# Changing a nanobody's side chains against the nucleotide exchange factor GrpE

Target, GrpE from Spirochaetota: MEKNMGDTGDKVETGEDVMKLVRNNEIKLTNILTKMVFLESSLDEILDKEEQENEKSFLSLIPIFDNLDAACNSALESENPELGKGLEIVKSKLLQYYSPQGLTPSAELGMKFDPRFHEAVGTAANSTEPGLISDVIVQGWLLAGKVLRFAKVIITT

Starting nanobody: EVQLVESGGGLVQPGGSLRLSCAASGVTLRNGYVGWFRQAPGKGREFVATHYVVGGFGRTNYADSVKGRFTISRDNAGNSVYLQMNSLRAEDTAVYYCLFFYYDDDNPARQYEYWGQGTQVTVSS

Backbone model:
């Protein structure tokens, strides 16, 4: 076999030599495919972990918004409502900063109740339209359409 | 185990008064949402009053039908919430439920919601 590739000028390969090349290429292709599957799986794991860390960051903002909303409400009901108006501006600017990143509140007074985003804890009598949010007890939050926290609401009947 | 136990219900004449109590065990009411809801036969659970403290700030809300007659209060030292009901009317007849819920400080998406078993209030002449 090896002598056929010598200085005699014989360039005709045997059928066995061709089959050996095909088998070697099949092994290489199998190894490459195995590595590609492993890399794809590893990339998926990295992307999932990065998404979870991003969600954790936004989850940590929710108590801050809760505290800010409570402070706004308290100040607006005080002897100095101008402080409450100033805090509302701060809240609005924070929402403007995070809104393009996909963080949005999910509940608003007068909005139709939607069980995808809201949990009703009770009802209130209303002479207009049933099934509307009459009070937001706890604000809900979405991140790019995904529910981070359900709102707890009172609905009209 | 977290438990909310209502007490103070009973039979009272129109114009009378009652004070409901809700004692919590297994959880501290310091920060979180407390409320009173009522359910009359054949009706849904109606909002009566809520009180919450978040970040040291408190807010109290009342249903229109009870404003000026009912007062919700909280005793953090006694780990209890109260509903003082004055000028009672027949329409106030219902089972009154205490609500408490809060969010986990370490995982804000996780929430805990607890209801008491209820105490009957009957206003009848």
């Amino acid at each position: 076999m090896e002598k056929n590739m010598g200085d005699t000028g014989d360039k005709v390969e045997t059928g066995e030599d061709v089959m050996k090349l095909v088998r070697n290429n099949e092994i290489k292709l199998t190894n490459i495919l195995t590595k590609m599957v492993f890399l794809e799986s590893s990339l998926d794991e990295i992307l999932d972990k990065e998404e979870q860390e991003n969600e954790k960051s936004f989850l940590s903002l929710i108590p801050i918004f809760d505290n800010l909303d409570a402070a706004c409400n308290s100040a607006l009901e005080s002897e100095n409502p101008e402080l409450g108006k100033g805090l509302e501006i701060v809240k609005s600017k924070l929402l403007q900063y995070y809104s393009p990143q996909g963080l949005t509140p999910s509940a608003e007074l007068g909005m139709k109740f939607d069980p995808r985003f809201h949990e009703a804890v009770g009802t209130a009598a209303n002479s207009t339209e049933p099934g509307l949010i009459s009070d937001v007890i706890v604000q809900g939050w979405l991140l790019a359409g995904k529910v981070l926290r359900f709102a707890k609401v009172i609905i009209t009947t | 185990e977290v438990q909310l136990v209502e007490s103070g219900g009973g039979l009272v004449q129109p114009g009378g008064s009652l004070r409901l109590s809700c004692a919590a065990s297994g959880v501290t009411l310091r920060n979180g949402y407390v409320g009173w809801f009522r359910q009359a036969p054949g009706k849904g659970r109606e909002f009566v009053a809520t009180h919450y403290v978040v970040g040291g700030f408190g807010r109290t809300n009342y249903a229109d039908s009870v404003k000026g007659r009912f007062t919700i209060s909280r005793d953090n030292a006694g780990n209890s919430v109260y509903l003082q009901m004055n000028s009672l009317r027949a329409e106030d007849t219902a089972v009154y439920y205490c609500l408490f819920f809060y969010y986990d400080d370490d995982n804000p998406a996780r929430q805990y919601e607890y209801w008491g078993q209820g105490t009957q209030v009957t206003v009848s002449s």

The starting nanobody spanned two target surfaces. Its CDR2 lay along a helix from Asp66 to Glu77, while its framework, CDR1 and much of CDR3 met a largely strand region bearing Val121, Ile137, Val138 and Lys152.

All structures and binding outcomes here were predicted by computer, and none was measured. Numbering runs sequentially along each chain, without an antibody scheme, and residues below are the binder's unless assigned to the target.

## F57M and Y103R

Phe57 in CDR2 rested on target Ala70, Ala71 and Ser74, and Tyr103 in CDR3 on target Val138 and Arg149. With F57M and Y103R, predicted binding strength was far lower than at the start. No reliable pose emerged, so contacts could not explain the cost of replacing both rings.

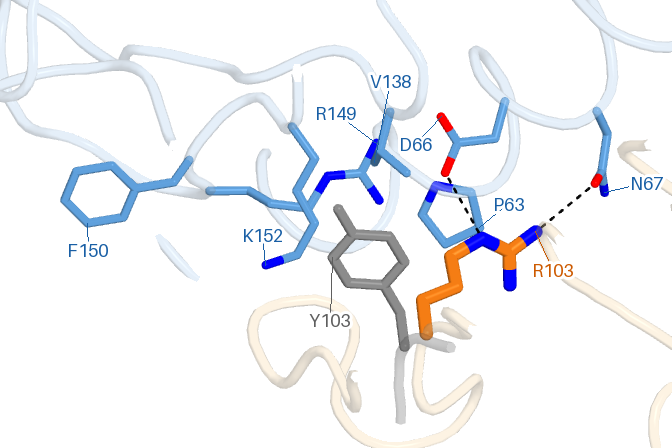
Y103R near target Val138 and Arg149, with the old side chain gray, the new one orange and target residues blue. Throughout, dashed lines are the polar contacts of just the one model drawn; the text counts only contacts that most of the models share.

## F101W and Y103W

This variant enlarged two CDR3 rings: Tyr103, and Phe101, which lay against target Ile137, Val138 and Lys152. Relative to the start, the pair was predicted to strongly disfavor complex formation. Trp101 traded target Val138 for Val121, Trp103 only grazed the surface, and framework Arg45 lost its backbone pairing with target Thr123. The added bulk may have shifted the binder.

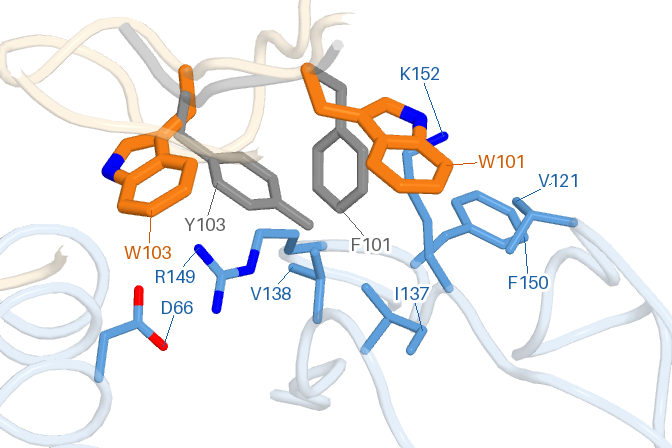
F101W and Y103W with target Val121, Ile137, Val138, Arg149 and Lys152.

## V54L and E113Q

Val54 in CDR2 touched target Asp66, Asn67 and Ala70. Glu113 in CDR3 formed a salt bridge with target Lys152 but sat near the negative target Glu119. With V54L and E113Q, the target was expected to be held more tightly, and both were carried forward.

Leu54 still met target Asp66 and Asn67, and Gln113 hydrogen-bonded to target Lys152. The neutral amide plausibly removed repulsion while keeping a polar partner, although neither change was tested alone.

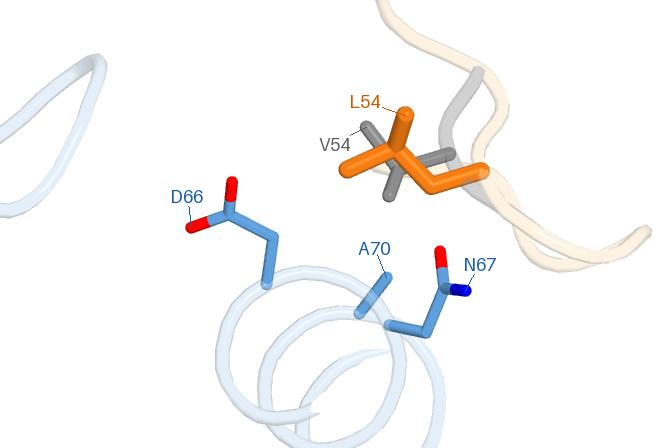
V54L beside target Asp66, Asn67 and Ala70.

## A109P

Ala109 in CDR3 only brushed target Leu59 and Leu148. The computed outcome of A109P was a loss of binding against the best design so far. Pro109 settled on target Pro63, while Pro108 lost that contact. Consecutive prolines may have constrained the loop at a cost that two new hydrogen bonds nearby did not repay.

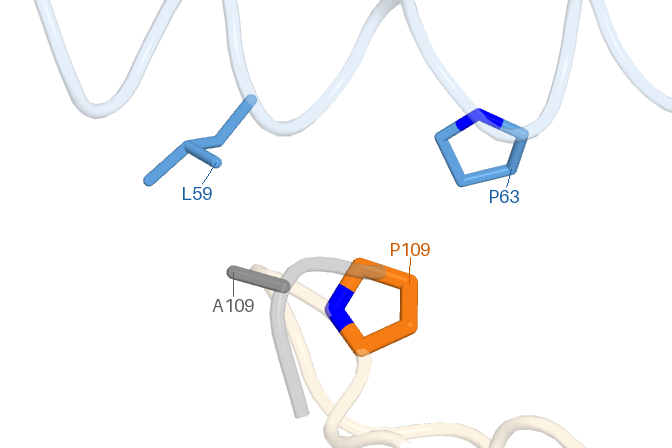
A109P near target Leu59 and Pro63, with the old binder laid onto the new pose.

## P108Y

Pro108 in CDR3 sat against target Leu59 and Pro63. In silico, the P108Y variant's affinity improved over the best design so far, and the change was kept. Tyr108 covered target Ile62 and Pro63, and the Gly55 backbone regained a hydrogen bond to target Asn67. The broad ring probably suited this nonpolar stretch of helix.

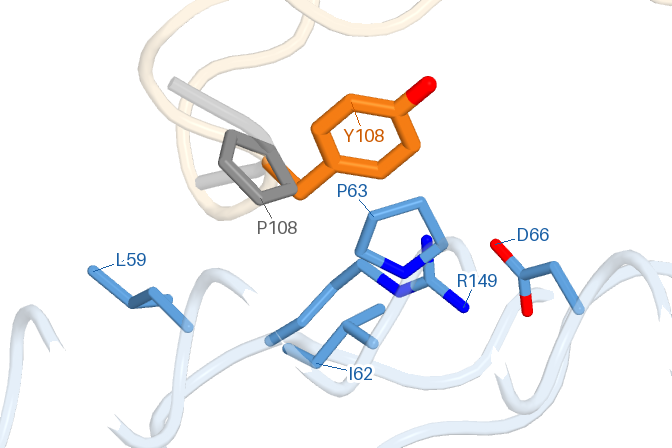
P108Y with target Leu59, Ile62 and Pro63.

## G55A and Y108E

These changes added a methyl to Gly55 in CDR2, beside target Asn67, and replaced the ring on target Ile62 and Pro63 with an acid. Modelled binding was far weaker than for the best design so far. Ala55 lost the backbone hydrogen bond, and Glu108 merely skimmed target Leu59. A charge probably suited the nonpolar patch poorly, but either change could have been responsible.

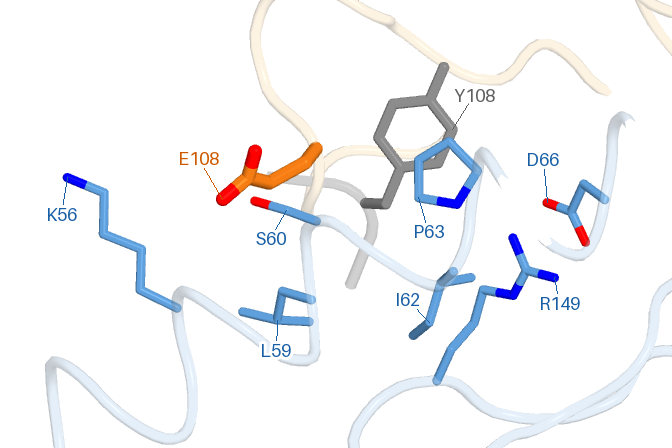
Y108E with target Leu59, Ile62 and Pro63.

## R59N

In the best design so far, Arg59 of CDR2 leaned on target Asn73. R59N was predicted to disfavor complex formation. Asn59 hydrogen-bonded to the backbone of target Ala70 and Ser74, but those bonds apparently did not make up for the lost packing.

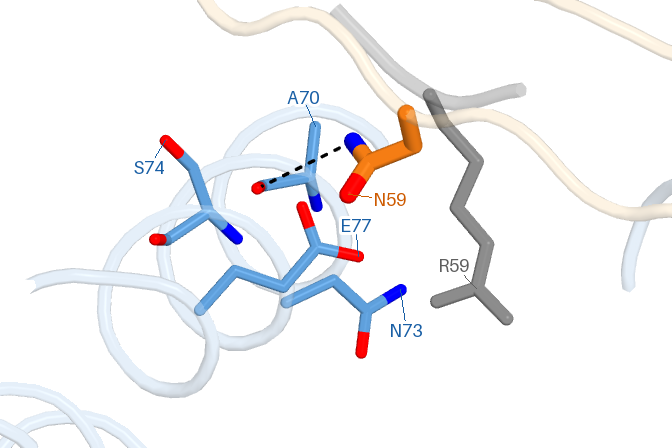
R59N near target Ala70, Asn73 and Ser74.

## T50D and F57T

In CDR2, Thr50 scarcely reached target Ile137, whereas Phe57 covered target Ala70, Ala71 and Ser74. With T50D and F57T, the target was expected to be held much more weakly. Asp50 found no stable partner, and Thr57 only grazed target Ala70. Losing the ring and bringing a charge near a hydrophobic residue could both have hurt.

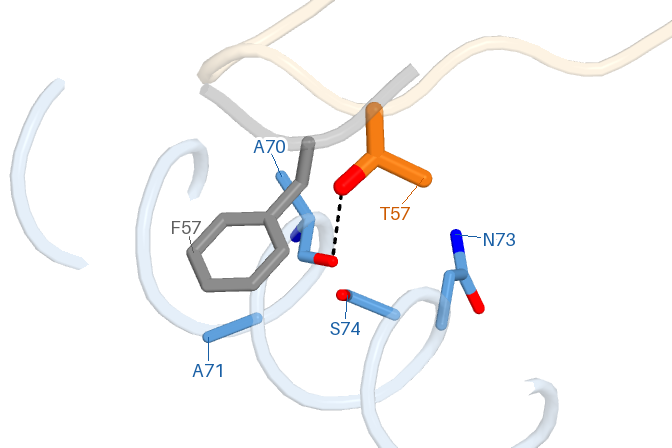
F57T beside target Ala70, Ala71 and Ser74.

## Q113S

Gln113 hydrogen-bonded to both target Glu119 and Lys152 in the best design so far. The predicted outcome of Q113S was a large loss of binding. Ser113 made neither bond, suggesting that polarity was not enough here without the length to reach a partner.

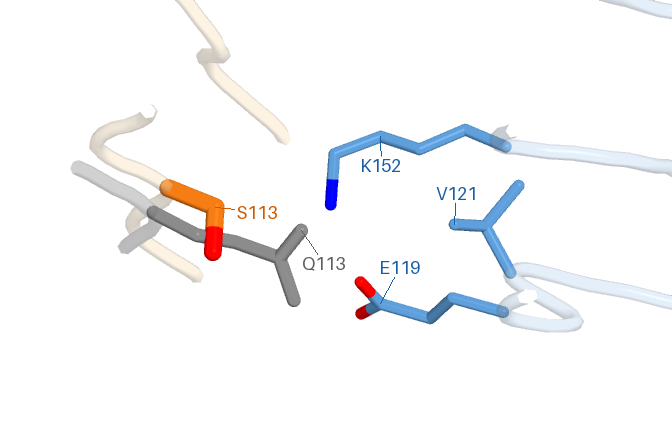
Q113S with target Glu119, Val121 and Lys152.

## G55T and Y108M

Gly55, bonded to target Asn67, became threonine, while Tyr108, on target Ile62 and Pro63, became methionine. Computed affinity declined sharply relative to the best design so far. Thr55 had no lasting contact, Met108 retained only target Pro63, and Leu54 and Phe57 each lost some hold on the helix. The damage may have come from either loop.

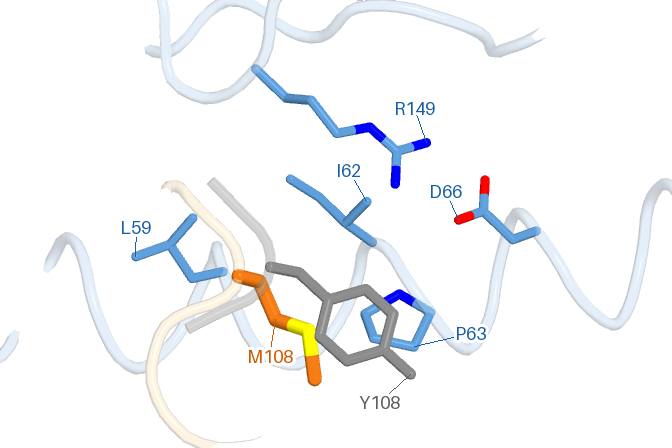
Y108M near target Ile62 and Pro63.

## L54F and Y108W

Consider larger side chains in place of Leu54, on target Asp66, Asn67 and Ala70, and Tyr108, on target Ile62 and Pro63. Together they greatly worsened predicted binding. Phe54 kept only target Asn67 and Trp108 only target Pro63, while Gly55 and Gln111 each lost a hydrogen bond. One or both rings probably fitted the helix poorly.

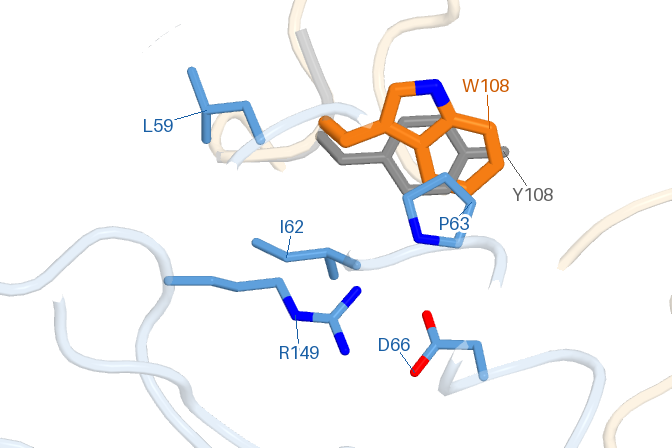
Y108W near target Ile62, Pro63 and Asp66.

## T50I

Thr50, at the edge of contact with target Ile137, became isoleucine. Predicted binding strength was higher than for the best design so far, and T50I was carried forward. Ile50 nestled against target Ile137 and Ala109 met target Arg149, although Gly55 lost its hydrogen bond. Exchanging a hydroxyl for an ethyl group likely gave the hydrophobic strand residue a better partner.

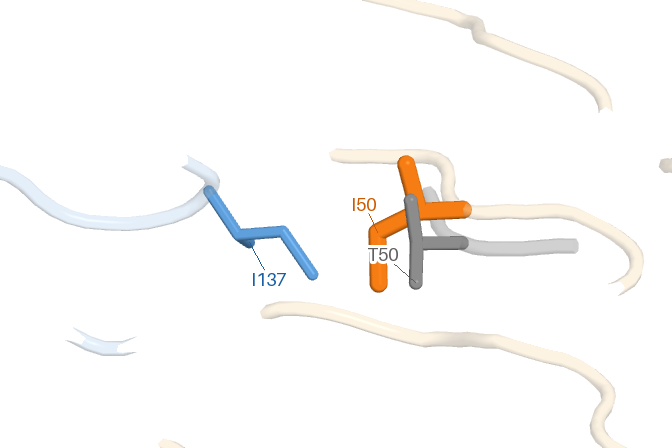
T50I beside target Ile137.

## R59H

Arg59 now lay on target Asn73 and formed a salt bridge with target Asp135. In the model, R59H left complex formation essentially unaffected, and it was not kept. His59 preserved the packing and hydrogen-bonded to target Glu77, perhaps offsetting the lost bridge.

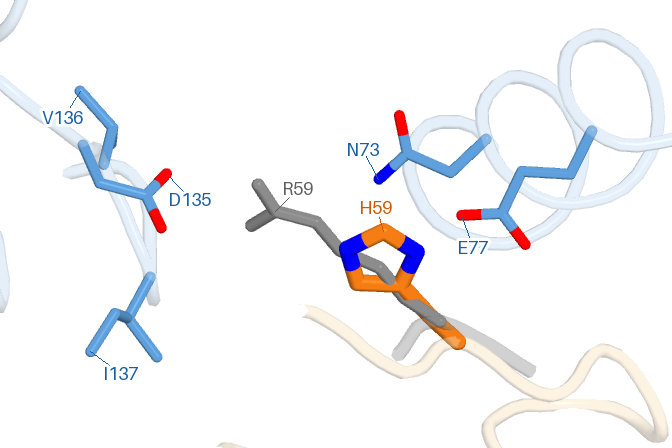
R59H with target Asn73, Glu77 and Asp135.

## G58A

Gly58 in CDR2 made only glancing contact with target Ser74. With G58A, the target was expected to be held about equally tightly, so glycine stayed. Ala58 remained just as peripheral, and polar contacts gained by Gly55 and Arg59 brought no evident benefit.

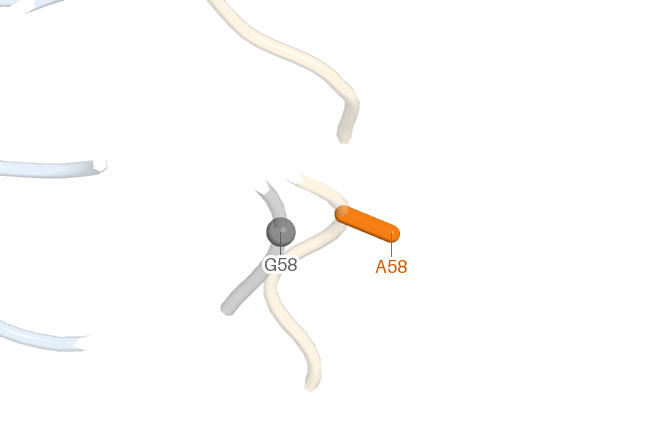
G58A, with no target residue close enough to be drawn.

## Y33N and Y103W

Tyr33 in CDR1 and Tyr103 both touched target Val138, and the latter also met target Arg149. The computed outcome of Y33N with Y103W was a large loss of binding. The variant could not be placed reliably on the target. Disturbing the rings around target Val138 was one possible cause.

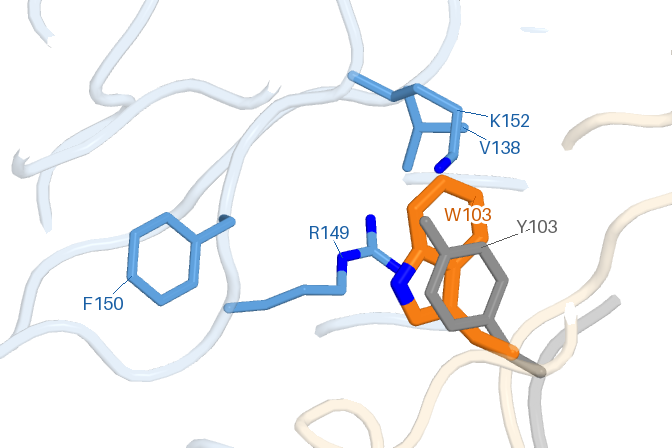
Y103W near target Val138 and Arg149, with the variant laid onto the earlier design's pose.

## G55D and Y108N

By now Gly55 only brushed target Asn67, while Tyr108 still covered target Ile62 and Pro63. In silico, affinity with G55D and Y108N was on par with the best design so far, which was retained. Asp55 hydrogen-bonded to target Asn67, Asn108 touched target Pro63, and the Gly58 backbone bonded to target Ser74. New polar contacts may have balanced the reduced packing.

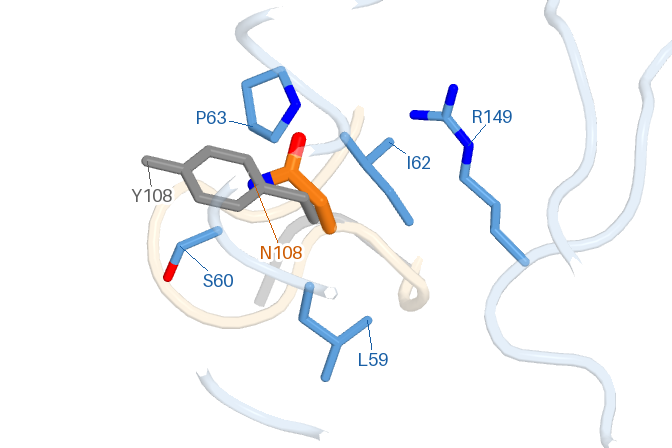
Y108N near target Ile62 and Pro63.

## R59Y

Consider tyrosine in place of Arg59, the partner of target Asn73 and Asp135. It left predicted binding about the same and was not adopted. Tyr59 rested on target Asn73 and Glu77. Like histidine, it kept the packing that asparagine had lost, which may explain why both rings were tolerated.

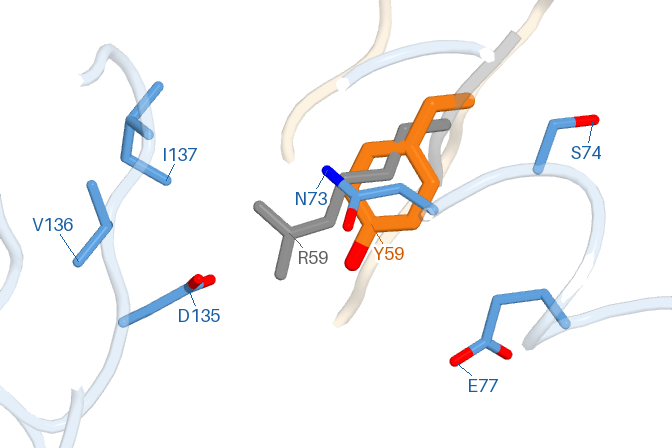
R59Y with target Asn73, Glu77 and Asp135.

## The final design and what GrpE wants

The best design overall carried T50I, V54L, P108Y and E113Q. It was predicted to bind far better than the start, with a confidently modelled interface.

Final nanobody: EVQLVESGGGLVQPGGSLRLSCAASGVTLRNGYVGWFRQAPGKGREFVAIHYVLGGFGRTNYADSVKGRFTISRDNAGNSVYLQMNSLRAEDTAVYYCLFFYYDDDNYARQYQYWGQGTQVTVSS

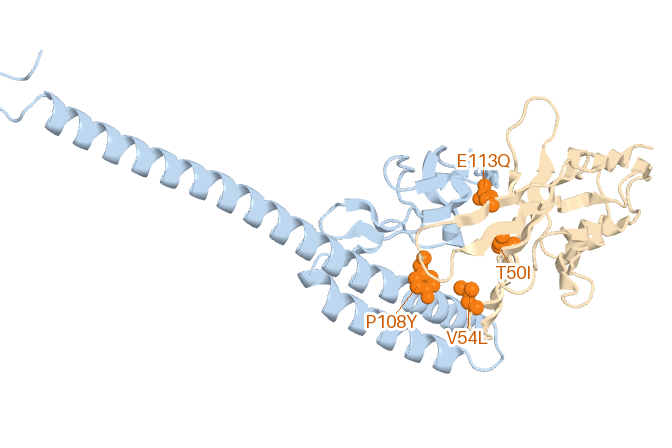
The whole final complex, with the target pale blue, the binder pale orange and side chains that differ from the start as orange spheres.

On the target's strands, the predictions favored hydrophobic cover: Ile50 on target Ile137, and Tyr33, Phe101 and Tyr103 around target Val138. Near target Glu119 and Lys152, they favored a long, neutral hydrogen-bonding side chain at 113. Gln111 and framework Phe37, Arg45 and Phe47 also carried the interface but were never varied.

Along the helical surface, they favored Leu54, a ring at 57 and tyrosine at 108, though asparagine there was tolerated alongside Asp55. Position 59 accepted arginine, histidine or tyrosine, each resting on target Asn73.

The predictions argued against serine at 113, asparagine at 59 and proline at 109. With less certainty, because these changes came in pairs, they also argued against removing the rings at 33, 57 or 103, adding bulkier rings at 54, 101, 103 or 108, and combining G55A with Y108E or G55T with Y108M.